Nanobody substitutions at a surface of glutaredoxin-2

The target, mitochondrial glutaredoxin-2 from Brachycera, poses a problem of mixed chemistry. The site spans helices, strands and loops, and it places methionines and aromatic rings among charged side chains and exposed backbone. A binder must cover the nonpolar parts without leaving buried polar groups unpaired. All structures and outcomes here are computational predictions, and none comes from a binding experiment.

Target sequence: MGSVVSQLPKASIVDMSSPQAVFVQNTLKQHKVVIFSKSSCPYCSMAKDQFKKLNVPYHVVELDQRNDCSDIQNVLGEMTGARTVPRCFIDGTFIGGGTDVKKMYETGALQKYFN

Starting nanobody: QVQLVETGGGLVQTGGSLRLSCKASGRILLNIIMGWFRQAPGKERDFVAKILVFLGTTTYADSVKGRFTISRDNASNMVYLLMNNLKPEDTAVYYCAARRNGPSLTDTPSAFDYWGQGTQVTVSS

Predicted structure:
């Protein structure tokens, strides 16, 4: 009971009507590629570099430049299993952190989202 | 560590309706993808519908568009498949499926990590 709720689970635990949940939803609906990032993070730069090499648009949300950074990270944690940056999405689907995106580029998997 | 249990299958006449339910339990991430597949006798599992649970975005196989509706109730971790205007060719075992995380370009069974036990739907002439 309590431990599940406190960890928690509700989608239901992340209030989907909260400003931060709505912000994440709208951002993911408005852009094909979204990177939730912190501005000095090397892994965030790594992820951005892969999309730069493909010459595709990518939308960046720099969490460390926002007053609600921790609240957005809580939403991302419930979505992806981790609050860490980067959290990278294509077509609303979580694709990984920086090393995951780099590996997808190296194997050719990332490129397939843009053909 | 996600468990899926289907209910709601049964026998129905052509033109009838059924609603299938899938209860998800265990560690469920908000960006989970849930869906339905079906397997007719002697056939492979075919994609029916999926929903990106957090965004609410739905995708349907062409053969069921306009007749089937996938929906969710996040408070109870339930996903539903409302099947209207059923046809004999809809007869199959219906499976709930889920994908935790990770990219997928296809709606094949290999793109899904977790499966329910299946529930039989039989549409008689």
């Amino acid at each position: 009971m309590g431990s599940v709720v406190s960890q928690l689970p509700k989608a239901s635990i992340v209030d989907m009507s909260s400003p931060q949940a709505v912000f994440v939803q709208n951002t993911l609906k408005q852009h094909k590629v979204v990177i939730f990032s912190k501005s000095s993070c090397p892994y965030c730069s790594m992820a951005k570099d892969q999309f730069k090499k493909l010459n595709v648009p990518y939308h960046v949300v720099e969490l460390d430049q926002r007053n609600d950074c921790s609240d957005i990270q809580n939403v991302l944690g419930e979505m992806t299993g981790a609050r860490t940056v980067p959290r990278c999405f294509i077509d609303g689907t979580f694709i990984g952190g920086g090393t995951d995106v780099k590996k997808m580029y190296e194997t050719g998997a990332l490129q397939k989202y843009f053909n | 560590q996600v468990q899926l249990v289907e209910t709601g299958g049964g026998l129905v006449q052509t033109g009838g309706s059924l609603r299938l339910s899938c209860k998800a339990s265990g560690r469920i991430l908000l960006n989970i993808i849930m869906g339905w597949f079906r397997q007719a006798p002697g056939k492979e599992r075919d994609f029916v519908a999926k929903i990106l649970v957090f965004l609410g975005t739905t995708t349907y196989a062409d053969s069921v568009k306009g007749r089937f509706t996938i929906s969710r109730d996040n408070a109870s971790n339930m996903v539903y498949l409302l099947m209207n205007n059923l046809k004999p060719e809809d007869t199959a075992v219906y499976y709930c499926a889920a994908r935790r995380n990770g990219p997928s370009l296809t709606d094949t069974p290999s793109a899904f990590d977790y499966w329910g036990q299946g529930t039989q739907v039989t549409v008689s002439s």

Residues are numbered sequentially along each chain, not by an antibody scheme. In the starting model, the binder's CDR1 loop lies along target Glu78 to Gly81, CDR2 meets the helix bearing target Gln25, and CDR3 reaches target Phe94, Ile95 and Tyr113. Substitutions are always in the binder, and each variant is compared with the baseline, the best design up to that point.

S104N with L105P, in CDR3, is predicted to be highly damaging. In the baseline, the backbone of Ser104 hydrogen-bonds to target Tyr113, while Leu105 rests against target Lys112 and Tyr113. The variant yields no reliable bound structure, so neither substitution can be singled out.

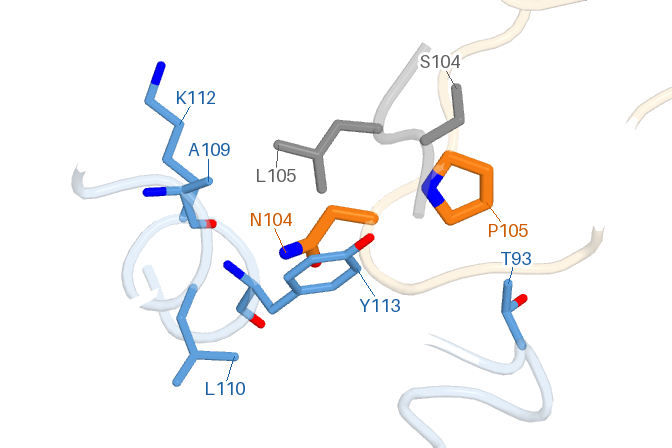
S104N and L105P laid onto the earlier pose near target Lys112 and Tyr113, with old side chains gray, new ones orange and target residues blue. Each close-up shows one of several predicted models, with close polar atoms joined by dashes; the text counts only contacts that most of the models share.

Pairing L30A with L105P is predicted to boost binding. In CDR1, Ala30 gives up leucine's side-chain contacts with target Val14 and Glu78 but keeps the backbone hydrogen bond to Glu78 and the packing against Met79. Pro105 still touches target Tyr113, and binder Ile33 gains contact with target Thr93. Proline is evidently acceptable at 105, which casts suspicion on S104N in the previous pair. Both substitutions enter the baseline.

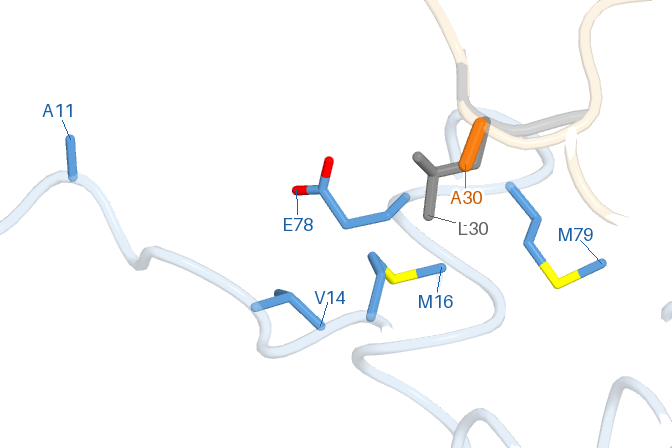
L30A beside target Val14, Glu78 and Met79.

L55I with F112Y scores far below this baseline. Leu55 in CDR2 lies against target Gln25, Leu28 and Gly92, whereas isoleucine, which branches closer to the backbone, meets only Leu28 and Lys29. Binder Leu29 and Ile33 also lose their contacts. Binder position 112 makes no lasting contact with either side chain, so the altered fit at 55 is the likelier cause.

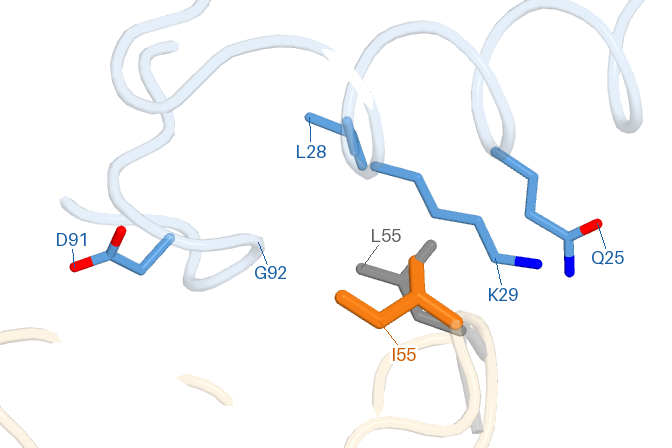
L55I near target Gln25, Leu28, Lys29 and Gly92.

P103F and S104R together are predicted to diminish binding sharply. Phe103 covers target Ile95 and Met104 as proline does, and its backbone bonds to target Tyr113. Arg104, however, loses serine's backbone hydrogen bond and only grazes that tyrosine. Binder Leu29 and Leu52 also part from target Gly81 and Gly92, respectively, suggesting that the added bulk unsettles the other loops.

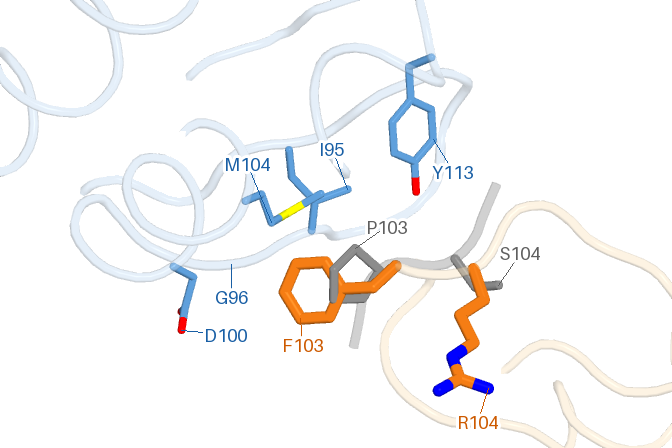
P103F and S104R near target Ile95, Met104 and Tyr113.

Combining A30N with N31F is predicted to be severely damaging. Ala30 and Asn31 pair their backbones with target Glu78 and Met79, and Asn31 also hydrogen-bonds to the backbone of target Gly92. A phenylalanine side chain cannot make that bond and needs much more room. Either may matter, but the variant has no dependable pose to inspect.

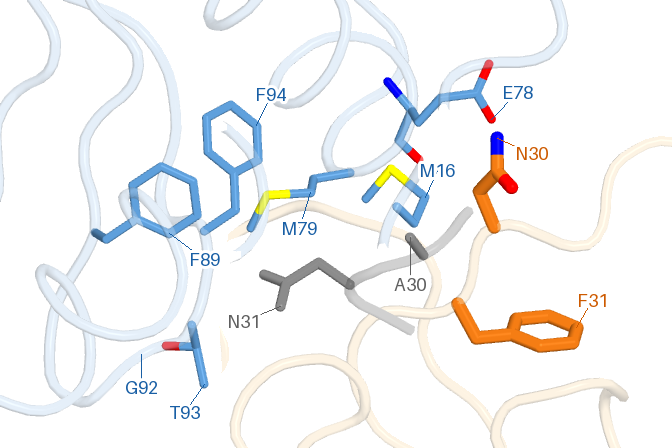
A30N and N31F laid onto the earlier pose near target Glu78, Met79 and Gly92.

R100Q is predicted to be advantageous. Neither arginine nor glutamine at this CDR3 position holds a steady contact with the target, so the contacts do not explain the gain. Removing a positive charge might alter the loop's conformation or electrostatics. Gln100 joins the baseline.

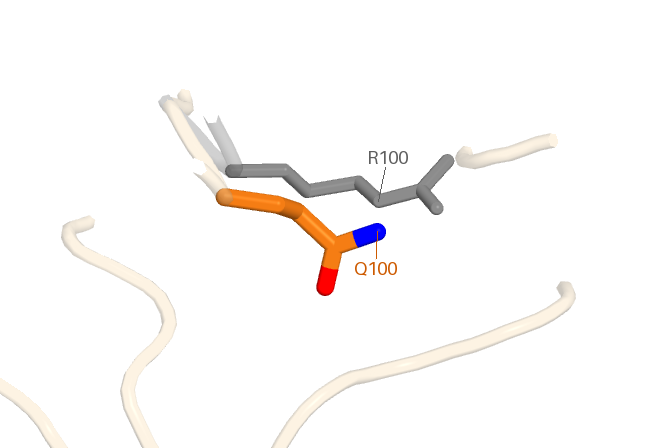
R100Q, with no target residue close enough to be drawn.

F54Y with G102V scores far below the updated baseline. Phe54 in CDR2 nestles among target Met16, Ala21, Gln25 and Met79. Tyrosine keeps most of this packing and hydrogen-bonds to the Ala21 backbone, while Val102 loses glycine's backbone bond to target Phe94. The bonds from binder Asn31 to target Gly92 and from binder Leu55 to target Lys29 also disappear. The new hydroxyl bond does not rescue the pair, though either substitution could be responsible.

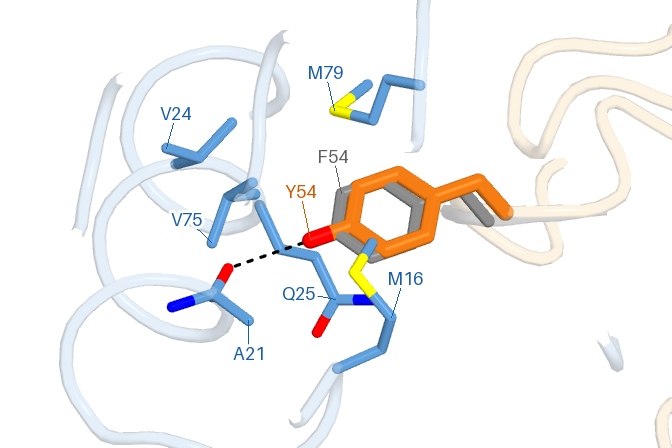
F54Y among target Met16, Ala21, Gln25 and Met79.

For A30Y with F54H, the prediction is a steep fall in binding. Ala30 and Phe54 both lean on target Met79. The variant puts a large ring in place of the small side chain and a smaller, more polar ring in place of the phenyl group. Crowding and poorer nonpolar packing are both plausible, but no convincing complex emerges to distinguish them.

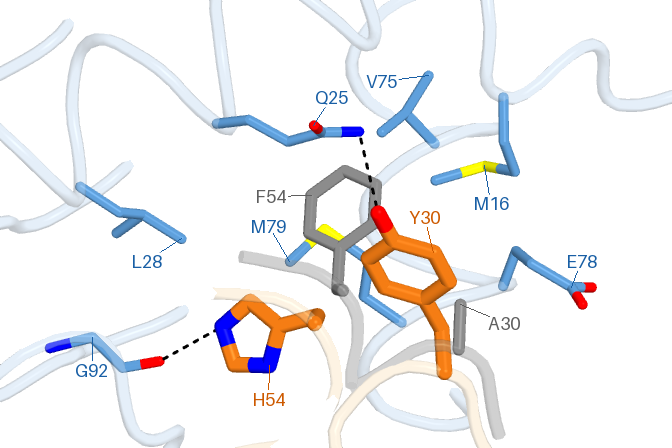
A30Y and F54H near target Met16, Gln25, Glu78 and Met79.

L29Y with P103W is predicted to diminish binding. Tyr29 adds target Gly81 to leucine's contact with Thr80, and Trp103 adds target Ile95 and Ala109 to proline's contacts with Met104 and Tyr113. Yet binder Ser104 loses its bond to target Tyr113, and binder Phe54 leaves target Ala21. The larger rings seem to gain surface at their neighbors' expense.

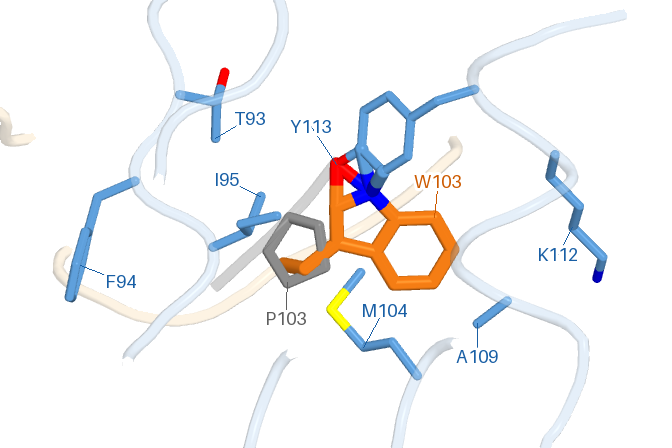
P103W near target Ile95, Met104, Ala109 and Tyr113.

A30I alone scores far below the baseline. Isoleucine reaches target Met16 as well as Glu78 and Met79, but alanine's backbone hydrogen bond to Glu78 is lost. So are the bond from binder Asn31 to target Gly92 and the contact of binder Phe54 with target Ala21. Branching next to the backbone probably keeps CDR1 from seating closely.

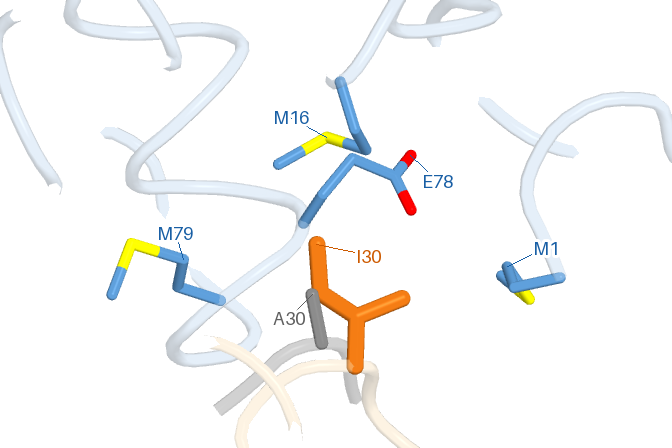
A30I beside target Met16, Glu78 and Met79.

L55F combined with S104R is predicted to be very damaging. Baseline Leu55 fits against target Gln25, Leu28, Lys29 and Gly92, and Ser104 bonds through its backbone to target Tyr113. With both side chains enlarged, the binder cannot be placed with confidence. Changing Ser104 again accompanies a large drop, although never as a lone substitution.

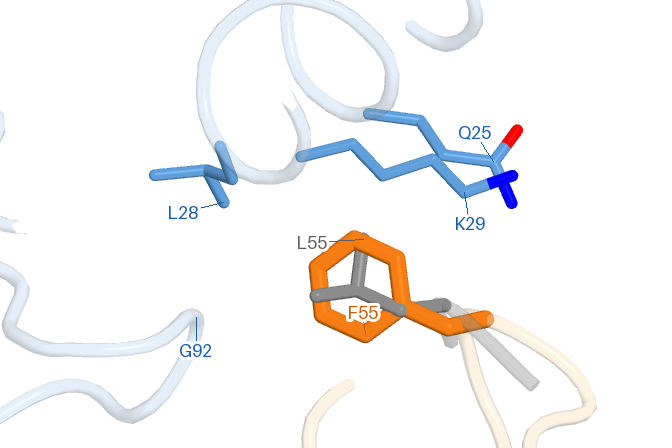
L55F near target Gln25, Leu28, Lys29 and Gly92.

On its own, F54A is predicted to diminish binding greatly. Alanine only brushes target Gln25 and Met79, abandoning the ring's contacts with Met16 and Ala21. Backbone bonds are lost too, from binder positions 54, 55 and 102 to target Gln25, Lys29 and Phe94, respectively. The phenyl ring appears both to fill a nonpolar hollow and to steady the wider interface.

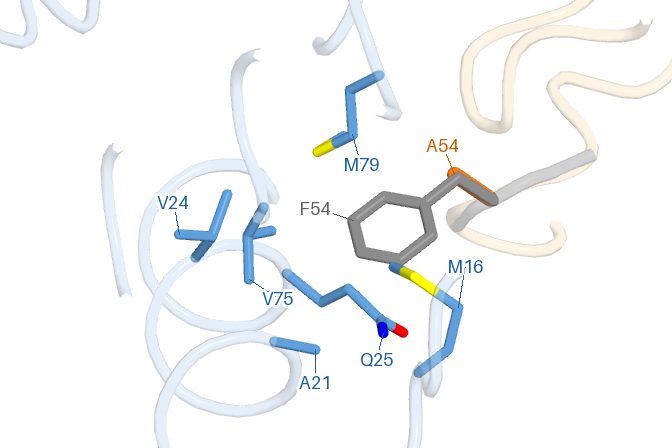
F54A among target Met16, Ala21, Gln25 and Met79.

R27T with L52S also scores far below the baseline. Arg27 in CDR1 has no persistent target contact, whereas Leu52 in CDR2 covers target Gly92. Serine would supply little of that nonpolar cover, but the variant's pose is too uncertain to confirm this or to exclude an effect of Thr27 on loop shape.

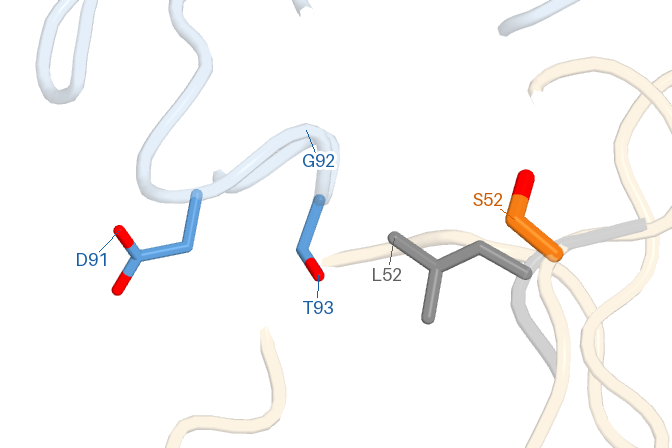
L52S near target Asp91, Gly92 and Thr93.

A30L with G102Q is predicted to be damaging. The restored leucine keeps alanine's packing on target Glu78 and Met79 and its backbone bond to Glu78, while Gln102 forfeits glycine's bond to target Phe94. Binder Asn31 shifts a hydrogen bond from target Gly92 to Met79, and binder Phe54 and Pro103 lose target Ala21 and Tyr113, respectively. This pair alone cannot apportion the cost.

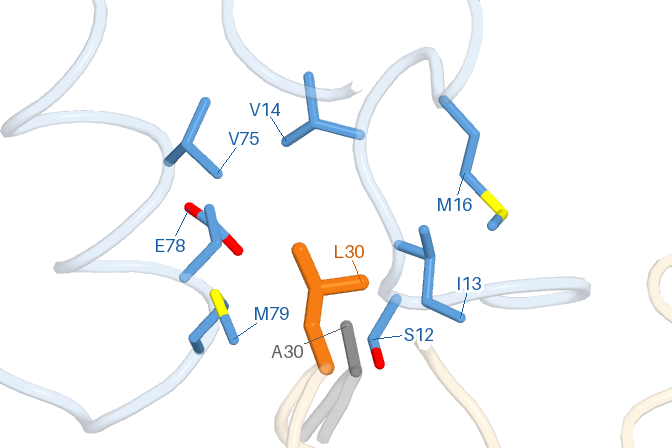
A30L near target Val14, Met16, Glu78 and Met79.

With A30I and L55I together, the score falls far below the baseline and the pose shifts. Ile30 again lacks the backbone bond to target Glu78, despite reaching Val14. Ile55 keeps leucine's backbone bond to target Lys29 but no longer packs against Lys29 or Gly92. A30I is already costly alone, so this variant says little about L55I itself.

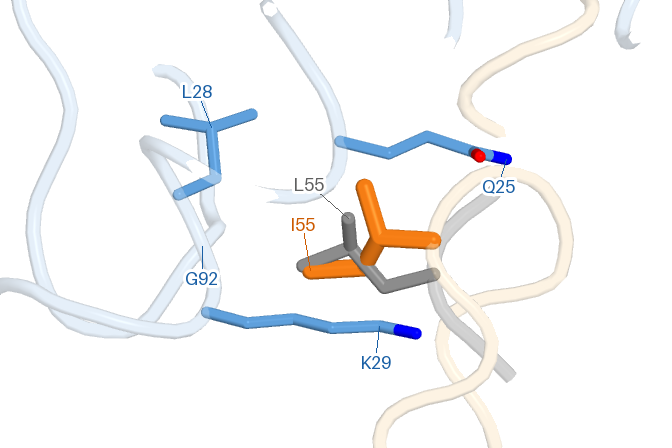
L55I beside target Gln25, Leu28, Lys29 and Gly92.

G102Q with T106F is predicted to be advantageous. Gln102 again gives up the bond to target Phe94, but Phe106 packs against target Lys112, where threonine makes no steady contact. An aromatic ring suits the hydrocarbon stretch of a lysine side chain. Binder Pro105 also gains target Lys112, and binder Leu52 gains target Thr93. These additions may outweigh the losses, which include the bond from binder Asn31 to target Gly92. Neither substitution is tested alone, and both enter the baseline.

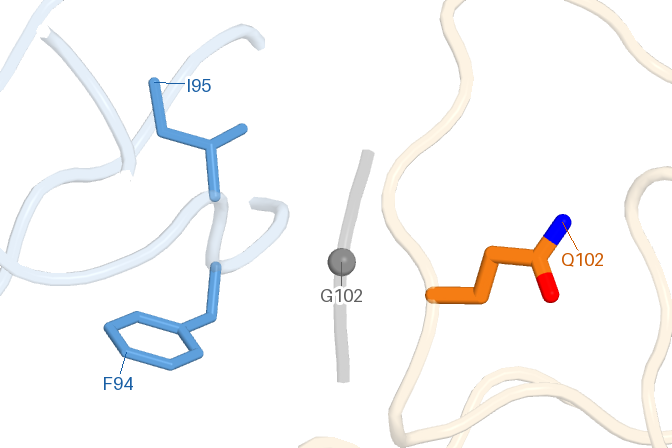
G102Q near target Phe94 and Ile95.

A30L by itself scores below this new baseline. Leucine preserves the backbone bond to target Glu78 and adds packing on Met16 and Glu78, but the pose shifts and binder Phe54 loses target Ala21. The larger side chain may compete with Phe54 for space around target Met16 and Met79. This supports a contribution from L30A to the earlier gain.

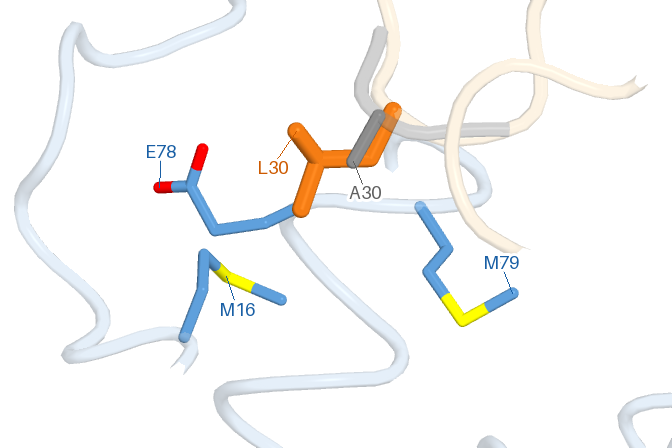
A30L beside target Met16, Glu78 and Met79.

The best design carries L30A, R100Q, G102Q, L105P and T106F. It scores far above the starting nanobody, and its interface is predicted with confidence.

Final nanobody: QVQLVETGGGLVQTGGSLRLSCKASGRILANIIMGWFRQAPGKERDFVAKILVFLGTTTYADSVKGRFTISRDNASNMVYLLMNNLKPEDTAVYYCAARQNQPSPFDTPSAFDYWGQGTQVTVSS

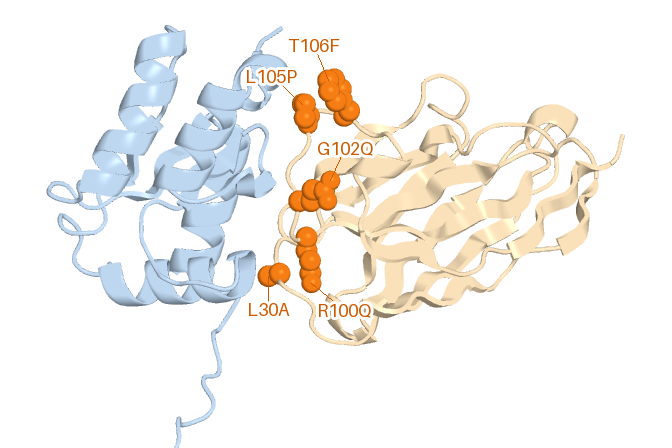
The final complex, with the target pale blue, the binder pale orange and side chains that differ from the start as orange spheres.

The predictions favor a binder whose CDR1 backbone pairs closely with target Glu78 and Met79, with a small alanine at 30 and asparagine retained at 31. In CDR2, they favor phenylalanine at 54 to fill the space among target Met16, Ala21, Gln25 and Met79. Leucines at 52 and 55 cover the surface around target Gly92 and Leu28, although the evidence for them comes from paired changes. In CDR3, the favored arrangement has Pro103 on target Ile95 and Met104, the Ser104 backbone bonded to target Tyr113, and nonpolar Pro105 and Phe106 against target Lys112. Glutamine is preferred to arginine at 100, and the bond from position 102 to target Phe94 can be spared.

The predictions argue most directly against bulk at 30, especially isoleucine, and against removing the ring at 54. Paired variants also counsel caution over replacing Leu55 or Ser104 and over large aromatics at 31 or 103. Added contact tends not to help when it displaces the packing or backbone bonds of neighboring residues.